Designing a nanobody against pyroglutamyl-peptidase I

The target was pyroglutamyl-peptidase I from Bacillales, an enzyme that removes pyroglutamate from the amino terminus of peptides.

Target sequence: MEKLLLTGFEPFLSNPINPTMEVVQALNGKSIGQYEIIGHVLSVDFAKAPEQFLALVEEVKPTIIVSLGLAAGITKISPERVALNVKDGEKDNAGNAFEDAPIKEDGDVAYLSTLPIRKIVNRLNSAGYPTAISNSAGTYLCNNIMYEGLYYAAKNEAIRAAGFIHIPASFELAIEHGRIPGWSMRDLTAAIELALDVCVGKNAG

Starting nanobody sequence: DVQLQASGGGSVQAGGSLRLSCVASQNISNIYQVGWYRQVPGSQRERVALINDGLIGYAGSVEGRFTISRDNAKNSIYLQMNNLKPEDSAVYYCRAQDSLVYWGQGTQVTVSS

Predicted structure:
């Protein structure tokens, strides 16, 4: 059974809940084709999250990596096209903040997603889940984890694809926040499951 | 099943150029990702260049010197390598990916100082 590593994040900043945790927990242990989904939630910590992520990749030995993050305020599932070699943003949950700092001193300026992001967009929109490619994952932990995954995959051929998908807030978070759009958790989970189905593809035609 | 045949490797002095070719056994126009990887003995293959959904990315070590292209009419993937350095010496593999991953057999590039 091939393995797909699916990651999400704990709650962070002013968001008391993070729907990526619930999506990851709901999909953990499910099978899609010849793939088993291995779900894990990462800390919102610039020092810990990359270490947690790399340790998971080495332990799980996944063929595909899909990382999820919340982008409160967006209306569409947003596969990310590119990760930048930069940390710049608000304090994390441990109080760390960075301004214009590299993720890897010796790393490339950017990495493109190696997920089939156009096929993901087309498949999800056809199924009624609003989806569009995003050309900036920001410069906070979401971008950082995307960059780490792509950096590792560029040097480790066993990982055939890696990338990041931003999701909208759940109804529960939208109610708590008061002024952002929301999706049902049912639809968020179904949309991401369908996106993973696109990533694994057909194994025998 | 897609089979890839890589060619165009050889020996060249530093500053020289080589063009690698990779011919697929069947139509690859629907394959969303194609790329070139290289391997030195004792290491895993590392990505040099890719085309993913029409967008091109390069490893920083080759940017500005190497150019990847694809010609769907010829079922071919190319890597133009200019201003070659001894550090570029490796076996170069083409790769195509959709639901399955397909590798070429590799072609040796040797750059002498």
């Amino acid at each position: 059974m091939e393995k797909l590593l699916l990651t999400g994040f704990e709650p962070f900043l002013s968001n008391p809940i993070n729907p990526t945790m619930e999506v990851v927990q709901a999909l953990n242990g499910k099978s899609i084709g010849q793939y088993e989904i291995i779900g894990h939630v990462l800390s919102v910590d610039f020092a810990k999250a990359p270490e947690q992520f790399l340790a998971l990749v080495e332990e799980v030995k996944p063929t595909i990596i899909v990382s999820l993050g919340l982008a409160a305020g967006i209306t569409k599932i947003s596969p990310e096209r590119v990760a930048l070699n930069v940390k710049d943003g608000e304090k994390d949950n441990a109080g760390n903040a960075f301004e214009d700092a590299p993720i890897k001193e010796d790393g490339d300026v950017a990495y493109l997603s190696t997920l089939p992001i156009r096929k993901i967009v087309n498949r999800l929109n056809s199924a009624g889940y609003p989806t569009a490619i995003s050309n900036s994952a920001g410069t906070y932990l979401c971008n950082n984890i995307m960059y780490e995954g792509l950096y590792y995959a560029a040097k480790n051929e066993a990982i055939r694809a890696a990338g990041f998908i931003h999701i909208p807030a759940s109804f529960e978070l939208a109610i708590e926040h008061g002024r952002i759009p929301g999706w049902s958790m049912r639809d968020l989970t179904a949309a991401i499951e369908l996106a993973l189905d696109v990533c694994v593809g057909k194994n025998a035609g | 099943d897609v089979q890839l045949q890589a060619s165009g490797g050889g020996s060249v002095q530093a500053g020289g150029s080589l063009r690698l070719s990779c011919v697929a056994s069947q139509n690859i126009s629907n394959i969303y990702q194609v790329g070139w990887y290289r391997q030195v003995p004792g290491s895993q293959r590392e990505r040099v260049a890719l085309i993913n959904d029409g967008l091109i990315g390069y490893a920083g070590s080759v940017e500005g010197r190497f150019t990847i292209s694809r010609d769907n009419a010829k079922n071919s993937i190319y890597l133009q390598m200019n201003n070659l350095k001894p550090e570029d010496s490796a076996v170069y593999y083409c790769r195509a990916q959709d639901s399955l991953v397909y590798w070429g057999q590799g072609t040796q590039v040797t750059v002498s100082s």

The site consisted largely of loops, with adjoining strands and helices. It took in target Arg81, much of the stretch from Asp108 to Lys119, the region from Ala154 to Ala161, and residues around Gly201. Numbering is sequential along each chain and follows no antibody scheme. All structures and outcomes were computed, and none was confirmed by experiment.

The first candidate carried Tyr32Met+Arg95Pro+Asp98Asn, and the predicted outcome for binding was a large decline. In the starting design, binder Tyr32 and Arg95 hydrogen-bonded to the backbones of target Thr114 and Arg160, respectively, while binder Asp98 formed a salt bridge with target Lys119. The variant could not be placed reliably, and no single replacement could be blamed. The starting design was kept.

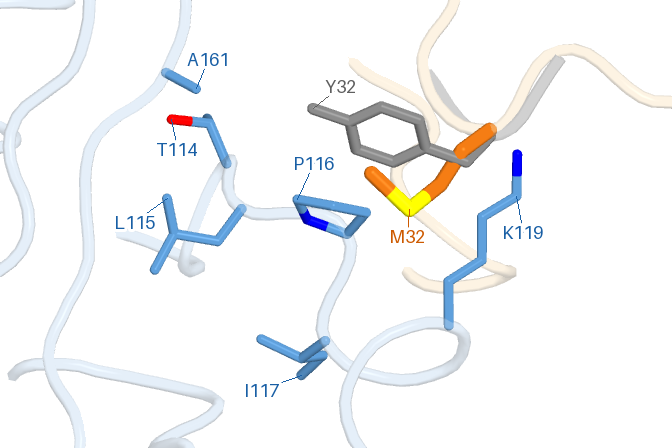
Tyr32Met is overlaid on the earlier pose near target Thr114, Leu115 and Pro116, with the old side chain gray, the new one orange and target residues blue. Here and below, any dashes link polar atoms that lie close in one sampled model; the text counts only contacts that most of the models share.

With Leu55Asp, the binder was expected to bind much less tightly. Leu55, in the binding loop CDR2, had rested against target Arg81 and Leu112. Aspartate might seem a natural partner for arginine, but no dependable complex emerged. A charge beside the nonpolar Leu112 may have been too costly.

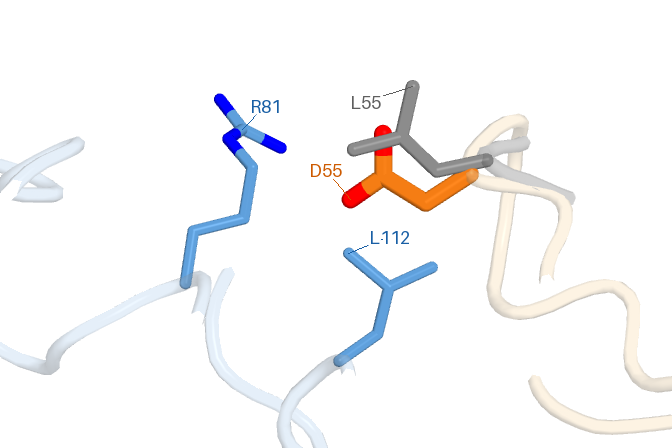
Leu55Asp is overlaid on the earlier pose beside target Arg81 and Leu112.

Gln33Leu improved predicted binding over the starting design. In CDR1, glutamine had hydrogen-bonded to the backbone of target Thr114, whereas leucine packed against that residue. Nonpolar contact apparently outweighed both this bond and another that disappeared, from binder Asp53 to the backbone of target Arg118. This became the best design so far.

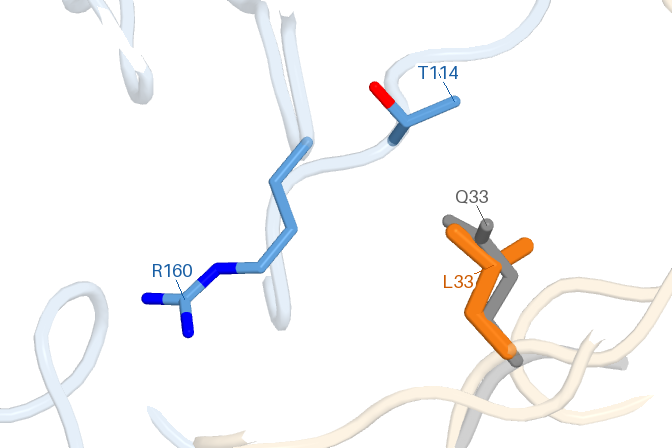
Gln33Leu is shown with target Thr114 and Arg160.

The next replacement was Val101Leu, and the predicted outcome was a decline. Valine, in CDR3, had packed against target Arg160, but leucine only grazed it. The longer side chain presumably fitted that surface less well, and valine stayed.

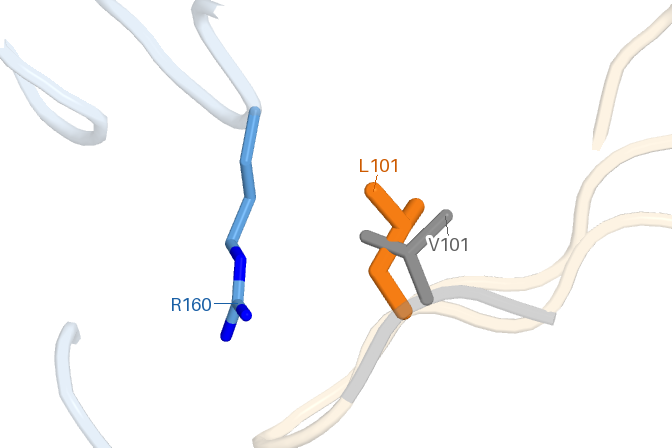
Val101Leu is shown with target Arg160.

With Asn30Arg+Leu33Lys, the binder was expected to bind far less tightly. The backbone of binder Asn30 had hydrogen-bonded to target Lys119, and Leu33 had leaned on target Thr114. The variant had no trustworthy pose. Adding positive charges near target Lys119 and Arg160 was a plausible cause, though neither replacement was tested alone.

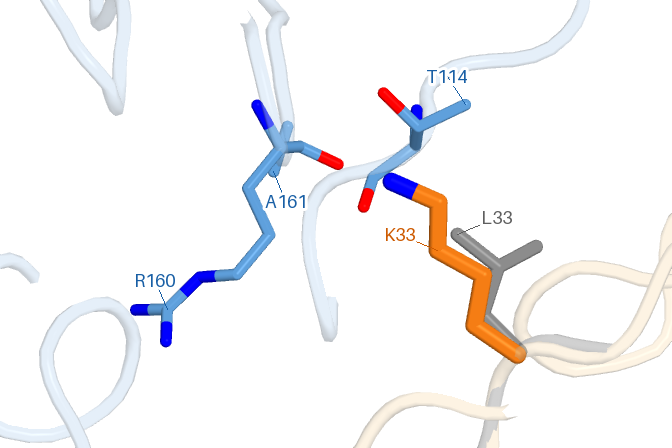
Leu33Lys is overlaid on the earlier pose near target Thr114, Arg160 and Ala161.

Leu33Ile made predicted binding deteriorate sharply versus the best design so far. Leucine's contact with target Thr114 gave way to an uncertain placement of the whole binder. Isoleucine is similarly nonpolar but branches closer to the backbone, which suggested that shape mattered here.

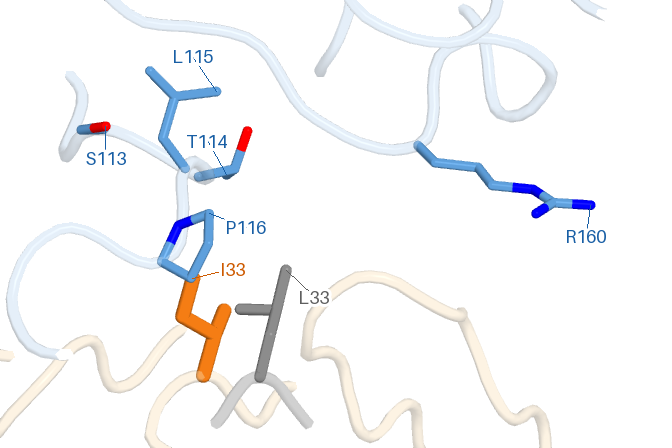
Leu33Ile is shown with target Ser113 through Pro116 and Arg160.

Another candidate carried Asn52Met+Arg95Ala, and the computed outcome was a large decline. Binder Asn52 had hydrogen-bonded to the backbone of target Ser113, while Arg95 lightly touched target Glu157, Ile159 and Arg160. No convincing complex remained. Methionine cannot reproduce an amide's hydrogen bonding, but losing the arginine may also have contributed.

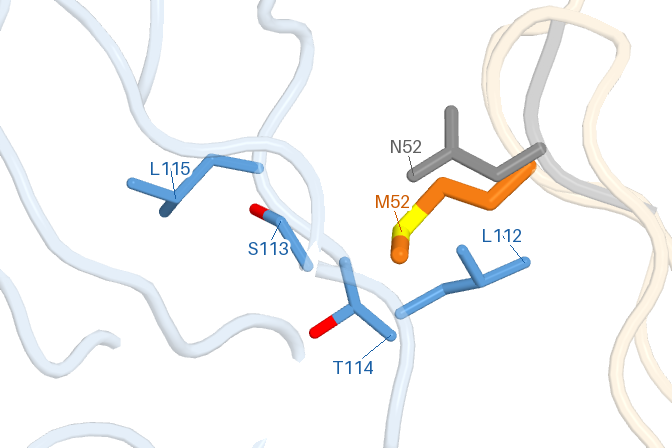
Asn52Met is overlaid on the earlier pose beside target Leu112 through Leu115.

With Val101Tyr, the binder was expected to bind less tightly. Tyrosine preserved the packing against target Arg160, and binder Ser99 even gained contact with target Lys202. The contacts therefore did not explain the decline.

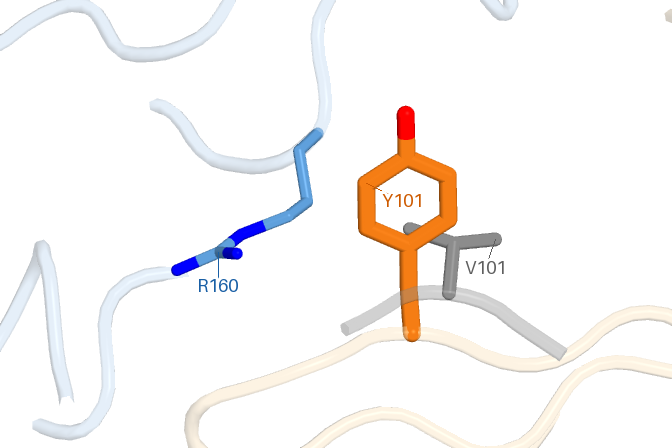
Val101Tyr is shown with target Arg160.

Arg95Ser weakened predicted binding versus the best design so far. The CDR3 arginine had only brushed target Glu157, Ile159 and Arg160. Serine made no lasting contact, and binder Trp103 lost its packing against Glu157. The arginine may have supported its neighbors or attracted the glutamate, so light contact did not make it dispensable.

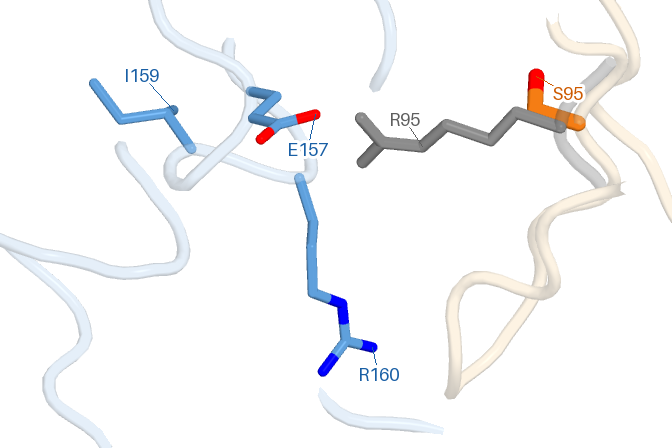
Arg95Ser is shown with target Glu157, Ile159 and Arg160.

The replacement Ile56Leu came next, and the predicted outcome was essentially no change. Both side chains lay at the fringe of target Leu112, probably too loosely for branching to matter. Isoleucine was retained.

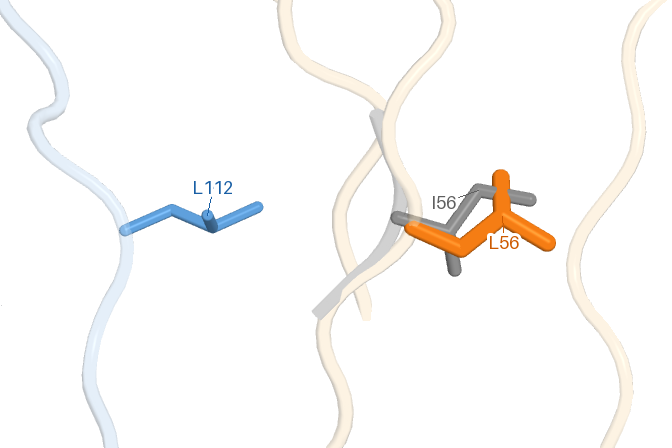
Ile56Leu is shown with target Leu112.

With Arg95Asp, the binder was expected to bind much less tightly. The arginine's light contacts around target Glu157 gave way to an unreliable pose. Reversing the charge cost more than removing it with serine, consistent with repulsion from that glutamate.

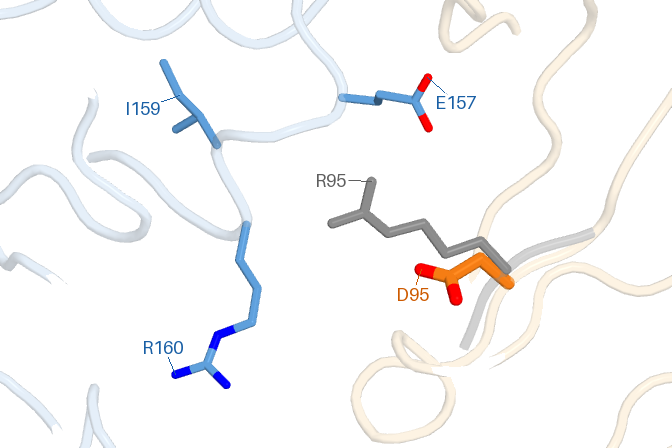
Arg95Asp is overlaid on the earlier pose near target Glu157, Ile159 and Arg160.

Arg95Asp+Gln97Leu made modelled binding deteriorate greatly versus the best design so far. Binder Gln97 had packed against target Arg160 and hydrogen-bonded to its backbone, a bond that leucine's side chain cannot make. The pose was again uncertain. Because Arg95Asp was so damaging alone, this showed only that leucine did not rescue it.

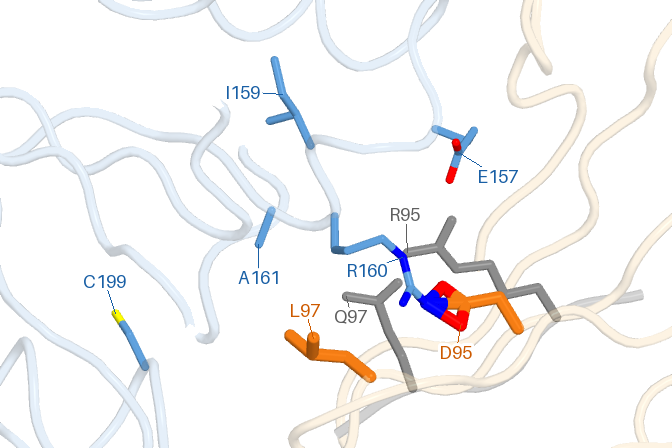
Arg95Asp+Gln97Leu is shown with target Glu157, Ile159, Arg160 and Ala161.

The next candidate carried Leu50Glu+Asp53Asn+Leu100Phe, and the predicted outcome was a decline. Glu50 lost leucine's faint contact with target Leu112 and Thr114, and Phe100 remained peripheral. Where Asp53 had grazed target Arg118, Asn53 hydrogen-bonded to the backbone of target Leu115 and packed against Ile117. In the binder framework, however, Arg45 stopped packing against target Glu157, and Arg47 lost its backbone hydrogen bond and packing with target Ala154. These losses may have outweighed the gains, and the candidate was dropped.

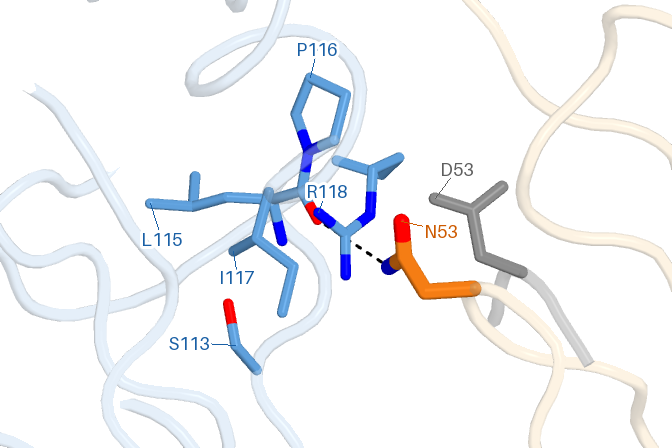
Asp53Asn is shown with target Ser113 and Leu115 through Arg118.

With Asn30Gly+Gln97Asn+Leu100Asp, the binder was expected to bind more tightly. Gly30 gave up the backbone hydrogen bond to target Lys119, Asn97 kept glutamine's contacts with target Arg160, and Asp100 stayed at the margin. Elsewhere, the backbone of binder Asp98 gained a hydrogen bond to Arg160, while binder Arg47 gained a salt bridge with target Asp108 and packing against Tyr111. The benefit may thus have been indirect. All three replacements were carried forward.

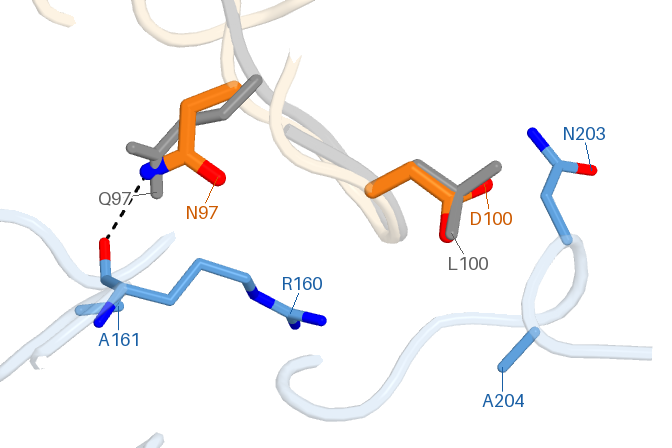
Gln97Asn+Leu100Asp is shown with target Arg160, Ala161, Asn203 and Ala204.

Leu55Thr+Asp100Arg greatly improved predicted binding over the best design so far. Leu55 had rested against target Arg81, whereas threonine hydrogen-bonded to it and packed against target Leu112. Arg100 only skimmed target Arg160, and binder Arg47 lost its new contacts with target Asp108 and Tyr111. Threonine's hydroxyl and methyl groups plausibly suited this mixed patch better than aspartate had, although its effect was not separated from that of Arg100. Both replacements were kept.

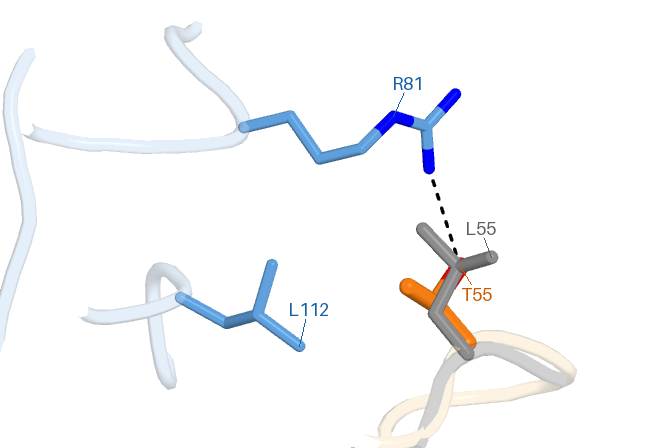
Leu55Thr is shown with target Arg81 and Leu112.

That candidate was the best overall. It differed from the start by Asn30Gly+Gln33Leu+Leu55Thr+Gln97Asn+Leu100Arg, had a confidently modelled interface and was predicted to bind far better.

Final sequence: DVQLQASGGGSVQAGGSLRLSCVASQNISGIYLVGWYRQVPGSQRERVALINDGTIGYAGSVEGRFTISRDNAKNSIYLQMNNLKPEDSAVYYCRANDSRVYWGQGTQVTVSS

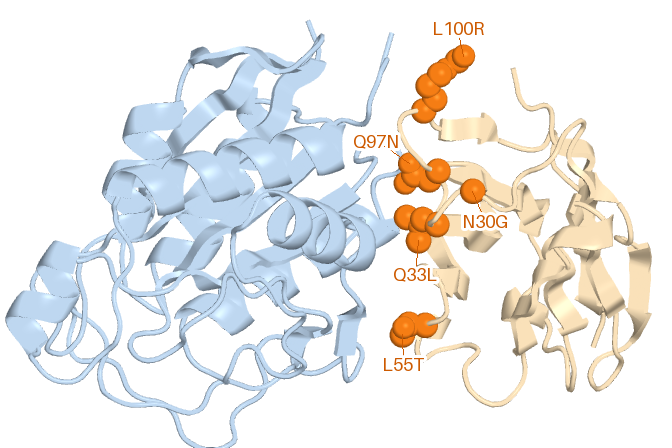
The final complex is shown with the target pale blue, the binder pale orange and the side chains that differ from the start as orange spheres.

The predictions favored a binder that hydrogen-bonded to the target's loop backbone. Binder Tyr32 and Asn52 engaged target Ser113 through Leu115, while an amide at binder position 97 engaged target Arg160, which also bonded to the backbones of binder Asp98 and Ser99. Salt bridges joined binder Arg45, Glu46 and Asp98 to target Glu157, Lys155 and Lys119, respectively, and binder Arg47 paired with the backbone of target Ala154. These contacts were not tested individually.

Single replacements gave the clearest preferences in the binder: leucine at 33, compact valine at 101 and positively charged arginine at 95. Small, neutral, polar threonine at 55 was favored together with arginine at 100, and position 56 accepted leucine or isoleucine. The predictions argued against aspartate at 55 or 95, isoleucine at 33 and larger side chains at 101, and, less directly, against combinations that added positive charge to CDR1 or loosened the framework's hold on target Ala154 and Glu157.